# Shaping a minibinder against a peptidase A4 family protein

The target is a peptidase A4 family protein from an unclassified Pseudonocardia.

Target sequence: MVLAVVAVVFTPVPAHAEGARQDGPAGPPFSVDGGNWSGYVVTGSGFRSVSARWTVPDVACTAGATPFAPWVGIDGYGSSTVQQTGVATTCVGGEPVHRAWFEIAPAPAVYHSMTVRTGDEIAAEVVRSGDAYTMTIRNLTRGDSRSVVRTHAGANVSAEVVLEAQQGAFPRFGSVRFTGATVDGESMGARSATAIDATDGKGFMTATGRMSGDAFTIRQLRG

Starting minibinder, 89 residues: MADDAKLVMTKEQLDAILEQAGLADKPNSAKRLTLRNEKTGRTFDALLETFEVNGKVEPALISFDAAPADVNGAPLEVVAEEDAPLELR

Here is the predicted structure of the unmutated complex.
């Protein structure tokens, strides 16, 4: 099965373990340990929407490069499921392969038959109506779109715009800039969003920049 | 951005579409549907796919490029259907 070739590993971040602890090089002083997630999270209850845009990064596929994904989602930060959509990048034969997907983790990722290439502009959104989630991903550069409605009894306790190290490390991606980072119709900055950065045994792997309006940049620190 | 189209509906609306298409007990199946927006009278195509998750059949309703901007919460009626290959992978 073609989907079995792309190993997408997802790990929700436990709310109980989210302390600001770091043994390695200092990351941004305002960021906390995000596990394998970098970006911004809002916690609370009753979230109805999250959206953001980004450019598909130019990934250098060096030996041992592992998959990563920018995505938007509801839940997963302190809860057991995540309603999400984004673009995953895997290195195949030394070249980046980008695939749009949606997921209600821990159920498997489901990939769209959508062309995504380096430098394409992406808009992603998750909208909830009761127990129905519409996960929309658009390739603005190519004029392609998919909106998928699934049902699920989610917790609705976090909303996030993140970059995920899907196997615990990042390939060489440089940086990703998110714009239009919005939760329930408001900028994430107006919602007291928390900056998080992915870590490994050597410290932070990324530096999530301060949010300016509804925009922020995640820079790679090591890779 | 000029595209504000959203295929937003409730669980009850999606379940009604699943029943009208006859896929409520058929996992790993797909039908291309012609849906009528009952408020505007306009029709559009969507793909209904089913999955098996934890022993239960779960629907996914997928709209593609040029998804209708006026579907946002409107009641939808299945007015045509045909078997289709799976889109999601």
């Amino acid at each position: 099965m073609v989907l079995a070739v792309v190993a997408v590993v997802f790990t929700p971040v436990p709310a109980h373990a989210e302390g600001a602890r770091q043994d390695g090089p200092a990351g941004p002083p305002f960021s906390v340990d995000g596990g394998n997630w970098s970006g911004y999270v809002v916690t609370g209850s009753g979230f109805r929407s999250v959206s953001a845009r980004w450019t598909v990064p130019d990934v250098a596929c060096t030996a041992g490069a592992t998959p990563f994904a920018p995505w938007v989602g509801i839940d997963g930060y302190g809860s057991s499921t995540v309603q999400q959509t984004g673009v995953a990048t895997t290195c195949v034969g030394g070249e980046p392969v980008h695939r749009a997907w949606f997921e209600i983790a821990p159920a498997p990722a489901v990939y769209h038959s959508m062309t995504v290439r380096t430098g394409d502009e992406i808009a992603a959104e998750v909208v909830r109506s009761g127990d129905a989630y519409t996960m929309t991903i658009r390739n603005l550069t190519r004029g392609d779109s998919r909106s998928v409605v699934r049902t699920h009894a989610g917790a609705n306790v976090s909303a996030e715009v993140v970059l995920e190290a899907q196997q615990g490390a990042f390939p060489r991606f440089g940086s990703v800039r998110f714009t239009g980072a919005t939760v329930d119709g408001e900028s994430m900055g107006a919602r007291s969003a928390t900056a998080i950065d992915a870590t490994d045994g050597k410290g932070f792997m990324t530096a999530t920049g301060r949010m300016s309006g509804d925009a922020f940049t995640i820079r790679q620190l090591r890779g | 951005m000029a595209d504000d189209a959203k295929l937003v509906m409730t669980k009850e609306q999606l379940d009604a579409i699943l029943e009208q298409a006859g896929l409520a007990d058929k996992p790993n199946s797909a039908k291309r549907l012609t849906l009528r927006n009952e408020k505007t009278g306009r029709t559009f195509d969507a793909l209904l796919e089913t999955f098996e998750v934890n022993g239960k059949v779960e629907p996914a309703l997928i709209s593609f490029d040029a998804a209708p901007a006026d579907v946002n919460g409107a009641p939808l009626e299945v007015v045509a259907e045909e078997d289709a290959p799976l889109e999601l992978r």

Every structure and every effect on binding described here is a computer prediction, not a measurement.

## The chain ends and the binder's second and third strands

Trial 1 makes the binder changes D3R and F51W, and computed binding goes down. Position 3, in the N-terminal loop, forms no lasting contact with the target as either aspartate or arginine. F51, on the second strand, has no regular partner either, and the larger tryptophan only grazes target V110. Binder V8 picks up a contact with target T134, but nothing in these contacts explains the loss. The starting design remains the incumbent, the best design so far and the one on which the next trial is built.

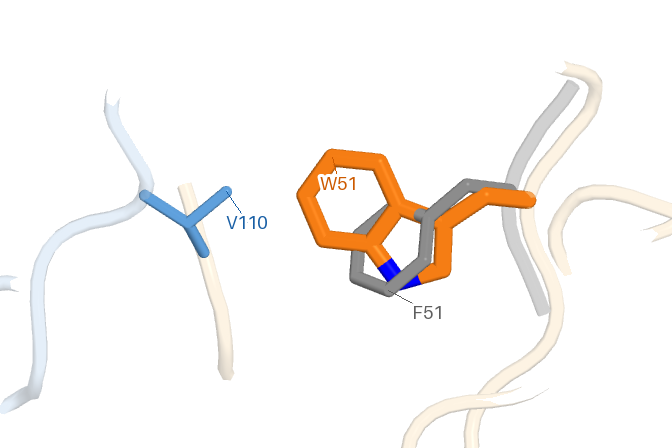
F51W beside target V110, with the old side chain in gray, the new one in orange and the target in blue. Throughout, dashed lines are the polar contacts of just the one model drawn; the text follows the consensus of the predictions, so the two can differ.

In trial 2, F64M and E87S together rank worse. F64, on the binder's third strand, rests against target R146, whereas methionine only brushes that arginine and its neighbor S145. E87, in the binder's C-terminal tail, forms a salt bridge with the same R146 and hydrogen bonds to the side chain and backbone of target S113. Serine, short and uncharged, keeps none of this. Both changes loosen the hold around R146, a plausible cause of the loss, though their shares cannot be separated.

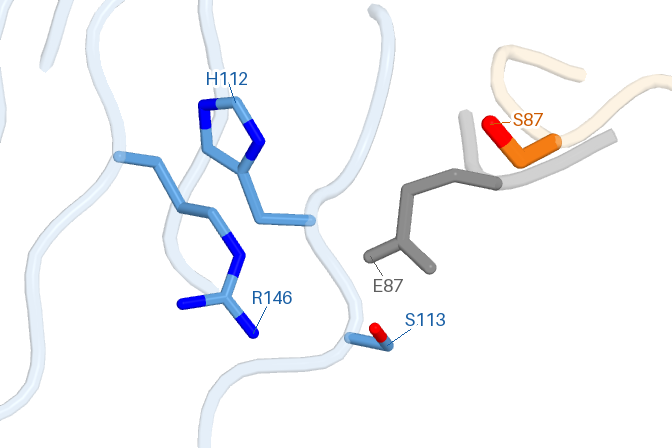
E87S with target H112, S113 and R146.

Trial 3 pairs E58T with L88I and is strongly disfavored by the calculation. At binder position 58, on the third strand, glutamate and threonine both just reach target R150 and T151. In the tail, isoleucine lies against target F102 and V110, as leucine does. Both new residues branch at the beta carbon, which restricts how they can sit, but the contacts themselves do not account for so large a drop.

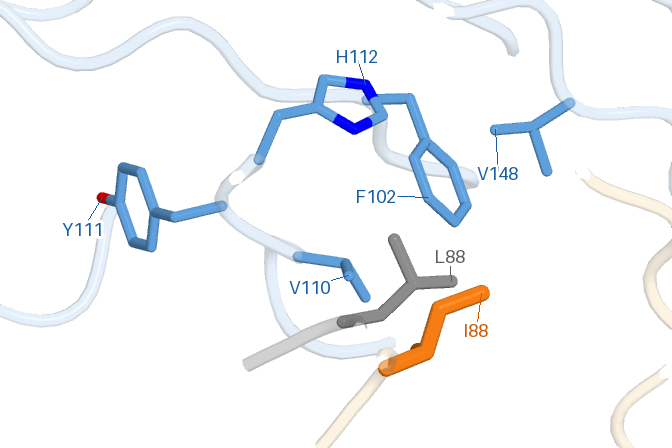
L88I among target F102, V110, Y111, H112 and V148.

With D3E alone, trial 4 leaves computed binding about the same. The side chain keeps its negative charge and grows by a methylene group, and it still finds no stable partner on the target. That fits a conservative change outside the interface, and the incumbent stays.

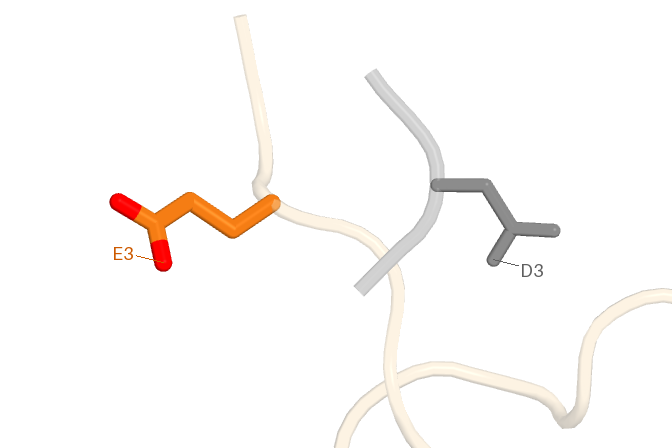
D3E, with the old binder overlaid on the new pose and no target residue near enough to draw.

Trial 5 combines D3A with E87K, and computed binding falls sharply. Alanine at binder position 3 is as disengaged as aspartate. Lysine at 87 gives up the hydrogen bonds to target S113 and the salt bridge to target R146, bringing a positive charge where the incumbent pairs a negative one with arginine. That makes E87K the likelier cause, although it is not tested alone. New contacts from binder V8 to target T134 and from binder E58 to target T151 do not make up the difference.

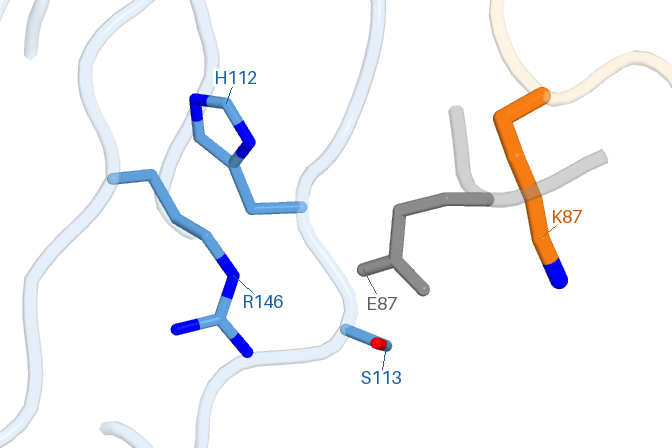
E87K with target H112, S113 and R146.

## The paired strands and the first helix

Trial 6 tries E58D, which ranks about level with the incumbent. Where glutamate only skims target R150 and T151, the shorter aspartate forms a salt bridge with R150. A new ion pair need not be a net gain, since both charges must shed some water to meet, and that may be the case here. The change is not carried forward.

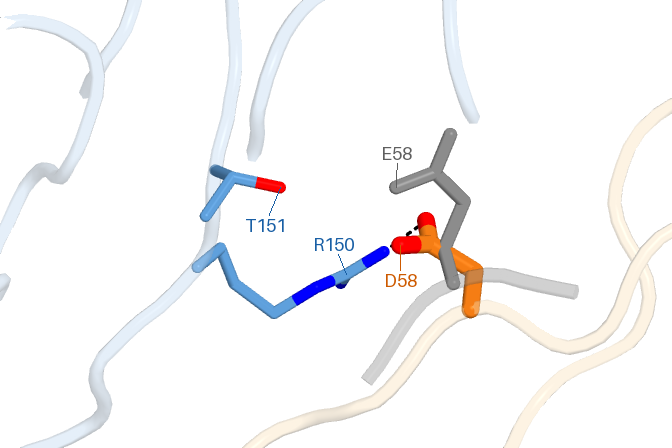
E58D next to target R150 and T151.

A60V and S63N come together in trial 7, and the design ranks far worse. Both sit on the binder's third strand, which pairs with a target strand through backbone hydrogen bonds, binder L61 to target V149 and binder S63 to target S147. Asparagine keeps the backbone link to S147, and valine leans on target R150 just as alanine does. The larger side chains may fit poorly along the paired strands, but the unchanged contacts leave the result unexplained.

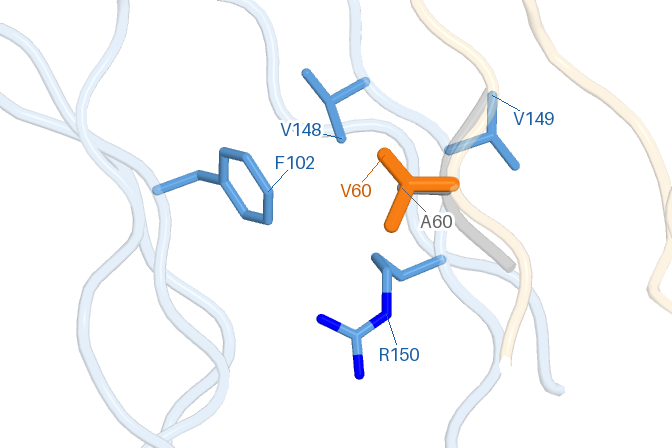
A60V with target F102, V148, V149 and R150.

Trial 8 introduces L14A and F51Y, a pair the calculation heavily disfavors. L14, on the binder's first helix, lies against target V149, as do binder L7 and M9. Alanine loses that contact, and the binder is modelled in a different pose. Position 51 has no settled partner as either phenylalanine or tyrosine. A reasonable inference is that the hydrophobic cluster around V149 helps set the binder's orientation, though F51Y may contribute to the loss.

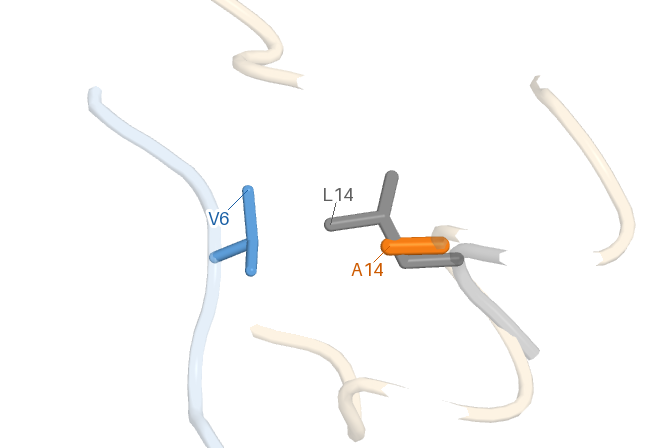
L14A and target V6, with the old binder overlaid on the new pose.

## The N-terminal loop

In trial 9, L7Q and S63N send computed binding far down. In the incumbent, L7 makes a backbone hydrogen bond to target T134 and nestles against target V149, while binder S63 pairs with target S147. The variant cannot be placed on the target with confidence, so it has no new contacts to interpret. S63N also appears in trial 7, and either change could be responsible here.

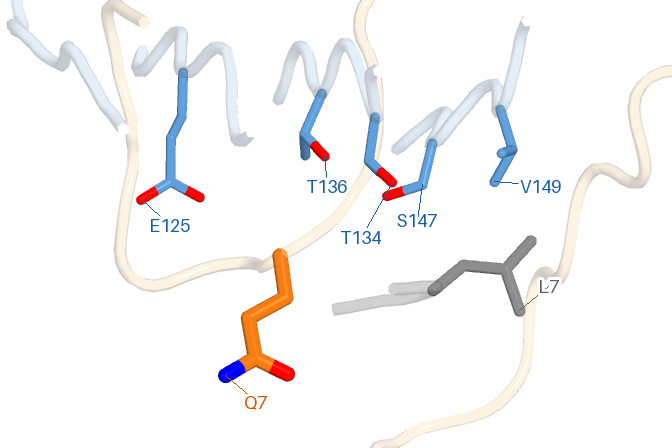
L7Q, with the variant overlaid on the incumbent's pose, near target E125, T134, T136, S147 and V149.

Trial 10 makes the single change L7E and ranks far worse. Again no reliable pose emerges, and this time the effect belongs to binder position 7 alone. Glutamate could in principle offer the same backbone hydrogen bond to target T134, so the side chain is the probable problem: a carboxylate is a poor substitute for leucine beside the nonpolar target V149. The same reading fits the polar glutamine of trial 9.

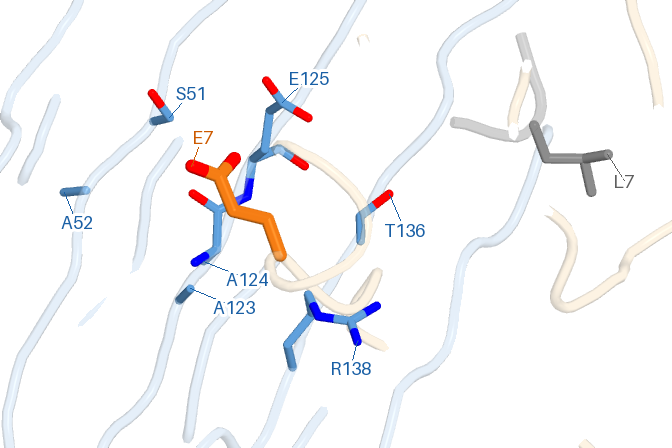
L7E, with the variant overlaid on the incumbent's pose, shown with target S51, A52, A123, A124, E125, T136 and R138.

## The C-terminal tail and the third strand

For trial 11 the changes are E58K and R89L, and computed binding goes down. Lysine at binder position 58 keeps a glancing contact with target T151 but no longer reaches target R150, whose positive charge may repel it. At the binder's last residue, the backbone pairing with target Y111 disappears. Binder L7 also shifts, trading its hydrogen bond to target T134 and its contact with target V149 for simple packing against T134. With so much moving, no single cause stands out, and the starting design is still the incumbent.

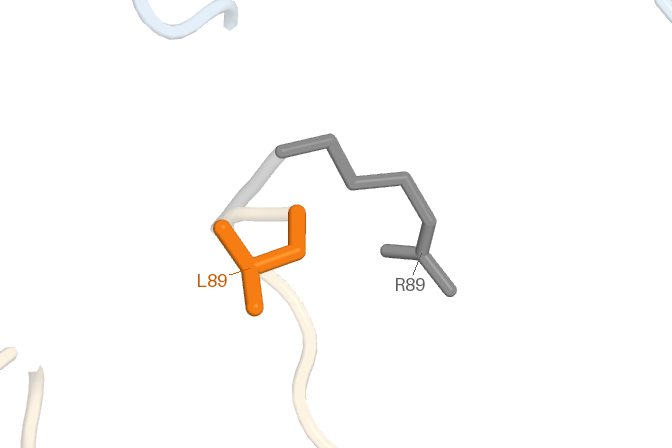
R89L, with the old binder overlaid on the new pose and no target residue within drawing distance.

Trial 12 brings I62M and R89S, and the calculation favors the pair. I62, in the middle of the binder's third strand, contacts target V148, and the longer, more flexible methionine reaches both V148 and target R146. Nearby contacts fill in as well: binder L61 settles against target V149, binder E58 hydrogen bonds to target T151, and binder L7 adds a backbone hydrogen bond to target S147.

Serine at 89 loses the pairing with target Y111, just as leucine does, so that link appears dispensable. Methionine's wider reach is the more natural explanation for the gain, but neither change is isolated. Both pass into the new incumbent.

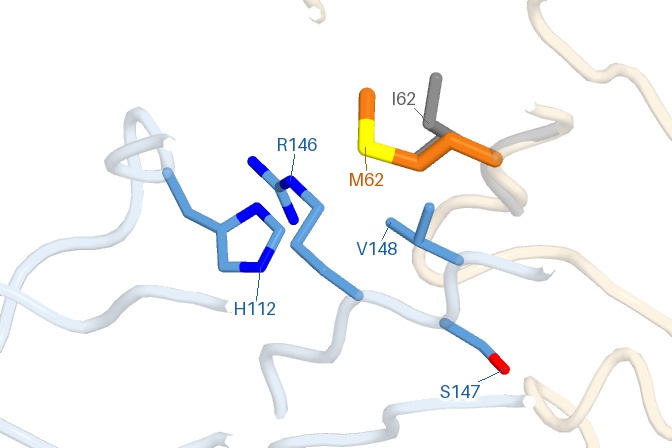
I62M with target H112, R146, S147 and V148.

Trial 13 adds K6S and E87W, and computed binding goes up. Binder K6 forms a salt bridge with target E125 and lies along target T136, while serine makes only light contact with these and with target T134, R138 and S147. In the current incumbent, E87 no longer holds target S113 and R146, and merely grazes target V110. Tryptophan in its place sits against target F102.

This may be why replacing E87 goes differently than in trials 2 and 5: there is now little polar contact to give up, and a large aromatic ring suits phenylalanine. The gain belongs to the pair, however, and comes despite the loss of the K6 salt bridge and of another between binder D65 and target R146. Both changes are kept.

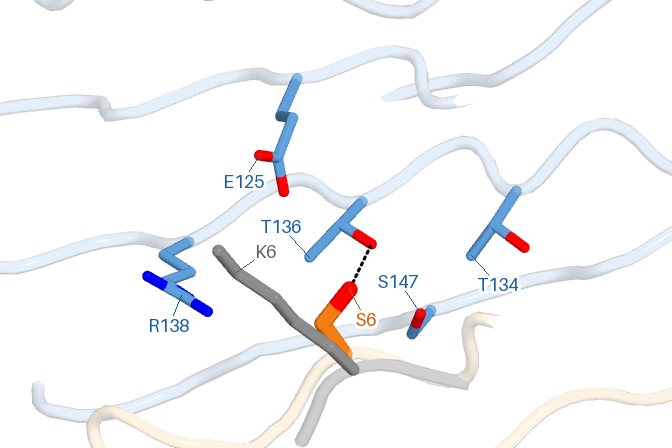
K6S with target E125, T134, T136, R138 and S147.

## The ends of the third strand

With E58I and F64Y, trial 14 ranks far worse. In the incumbent, E58 hydrogen bonds to target T151 at one end of the strand, and F64 rests on target R146 at the other. Isoleucine's side chain cannot form a hydrogen bond, and tyrosine adds a hydroxyl that needs room and a partner. Either could matter, but the variant yields no trustworthy pose in which to check. The incumbent keeps E58 and F64.

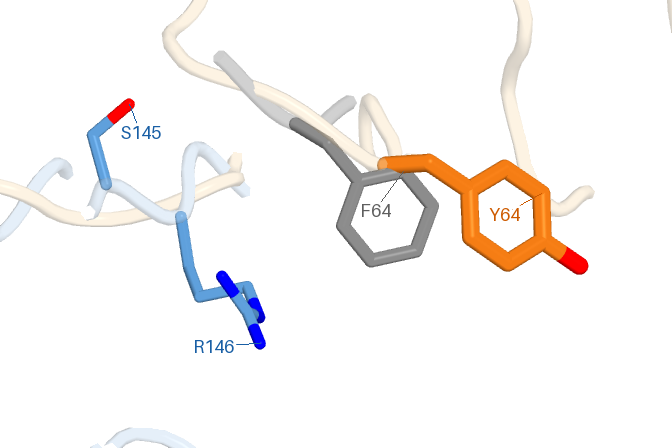
F64Y, with the variant overlaid on the incumbent's pose, beside target S145 and R146.

Trial 15 makes the single change D65N, which is favored by the calculation. Binder D65, in the loop just past the third strand, hydrogen bonds to the side chain and backbone of target S145, but its negative charge lies close to that of target D144. Asparagine has nearly the same shape without the charge. It still bonds to the backbone of S145, and the two residues now also pair main chain to main chain. Relief of the repulsion and a longer strand pairing probably explain the gain.

Elsewhere, binder S6 gains a hydrogen bond to target E125, and binder M62 reaches target H112. Binder M9 takes over the backbone hydrogen bond to target T134 from binder L7, which also loses its bond to target S147 and its contact with target V149. D65N joins the incumbent.

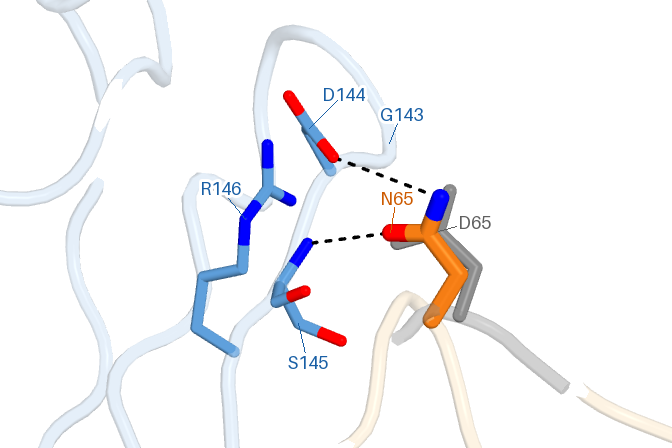
D65N with target G143, D144, S145 and R146.

## The whole interface

The best design overall carries K6S, I62M, D65N, E87W and R89S. It ranks far better than the start, and its interface is predicted with confidence.

Final sequence: MADDASLVMTKEQLDAILEQAGLADKPNSAKRLTLRNEKTGRTFDALLETFEVNGKVEPALMSFNAAPADVNGAPLEVVAEEDAPLWLS

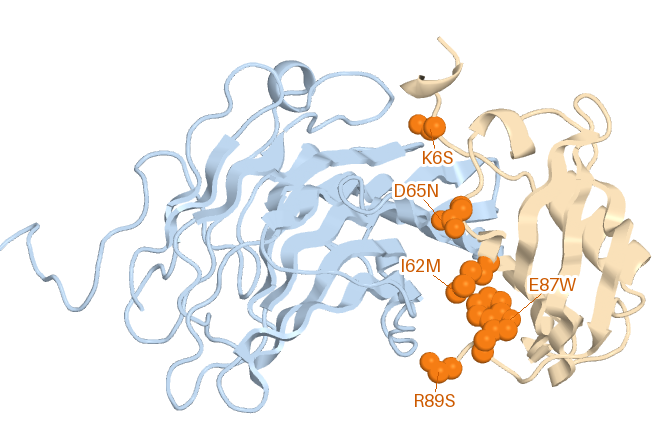
The final complex, with the target in pale blue, the binder in pale orange and the side chains that differ from the start as orange spheres.

The predictions favor a binder that lays a strand along target residues 145 to 151. Binder L61, S63 and N65 supply the backbone pairing, with target V149, S147 and S145 respectively. The side chains between them cover the target's surface: a small alanine at 60 against target R150, a long, flexible methionine at 62 across target H112, R146 and V148, and phenylalanine at 64 on R146. At position 65, a neutral amide is preferred to an acid beside target D144, the only gain traced to a single change. At 58, glutamate and aspartate fare about equally in the starting design.

On either side of that strand, the calculation favors hydrophobic cover. Binder M9 and L14 sit over target V149, with L7 close by on target S147 and V8 on target V127, while W87 and L88 in the binder's tail meet target F102. Serine is enough at binder positions 6 and 89, at least alongside their partner changes, and salt bridges alone are a poor guide to computed binding.

The clearest thing to avoid is an acid in place of binder L7. The predictions also go against designs that put glutamine there, shorten L14, enlarge A60 and S63, replace F64 with methionine or tyrosine, swap L88 for isoleucine or remove the acid at 58. Those warnings all come from paired changes, so each is less certain on its own.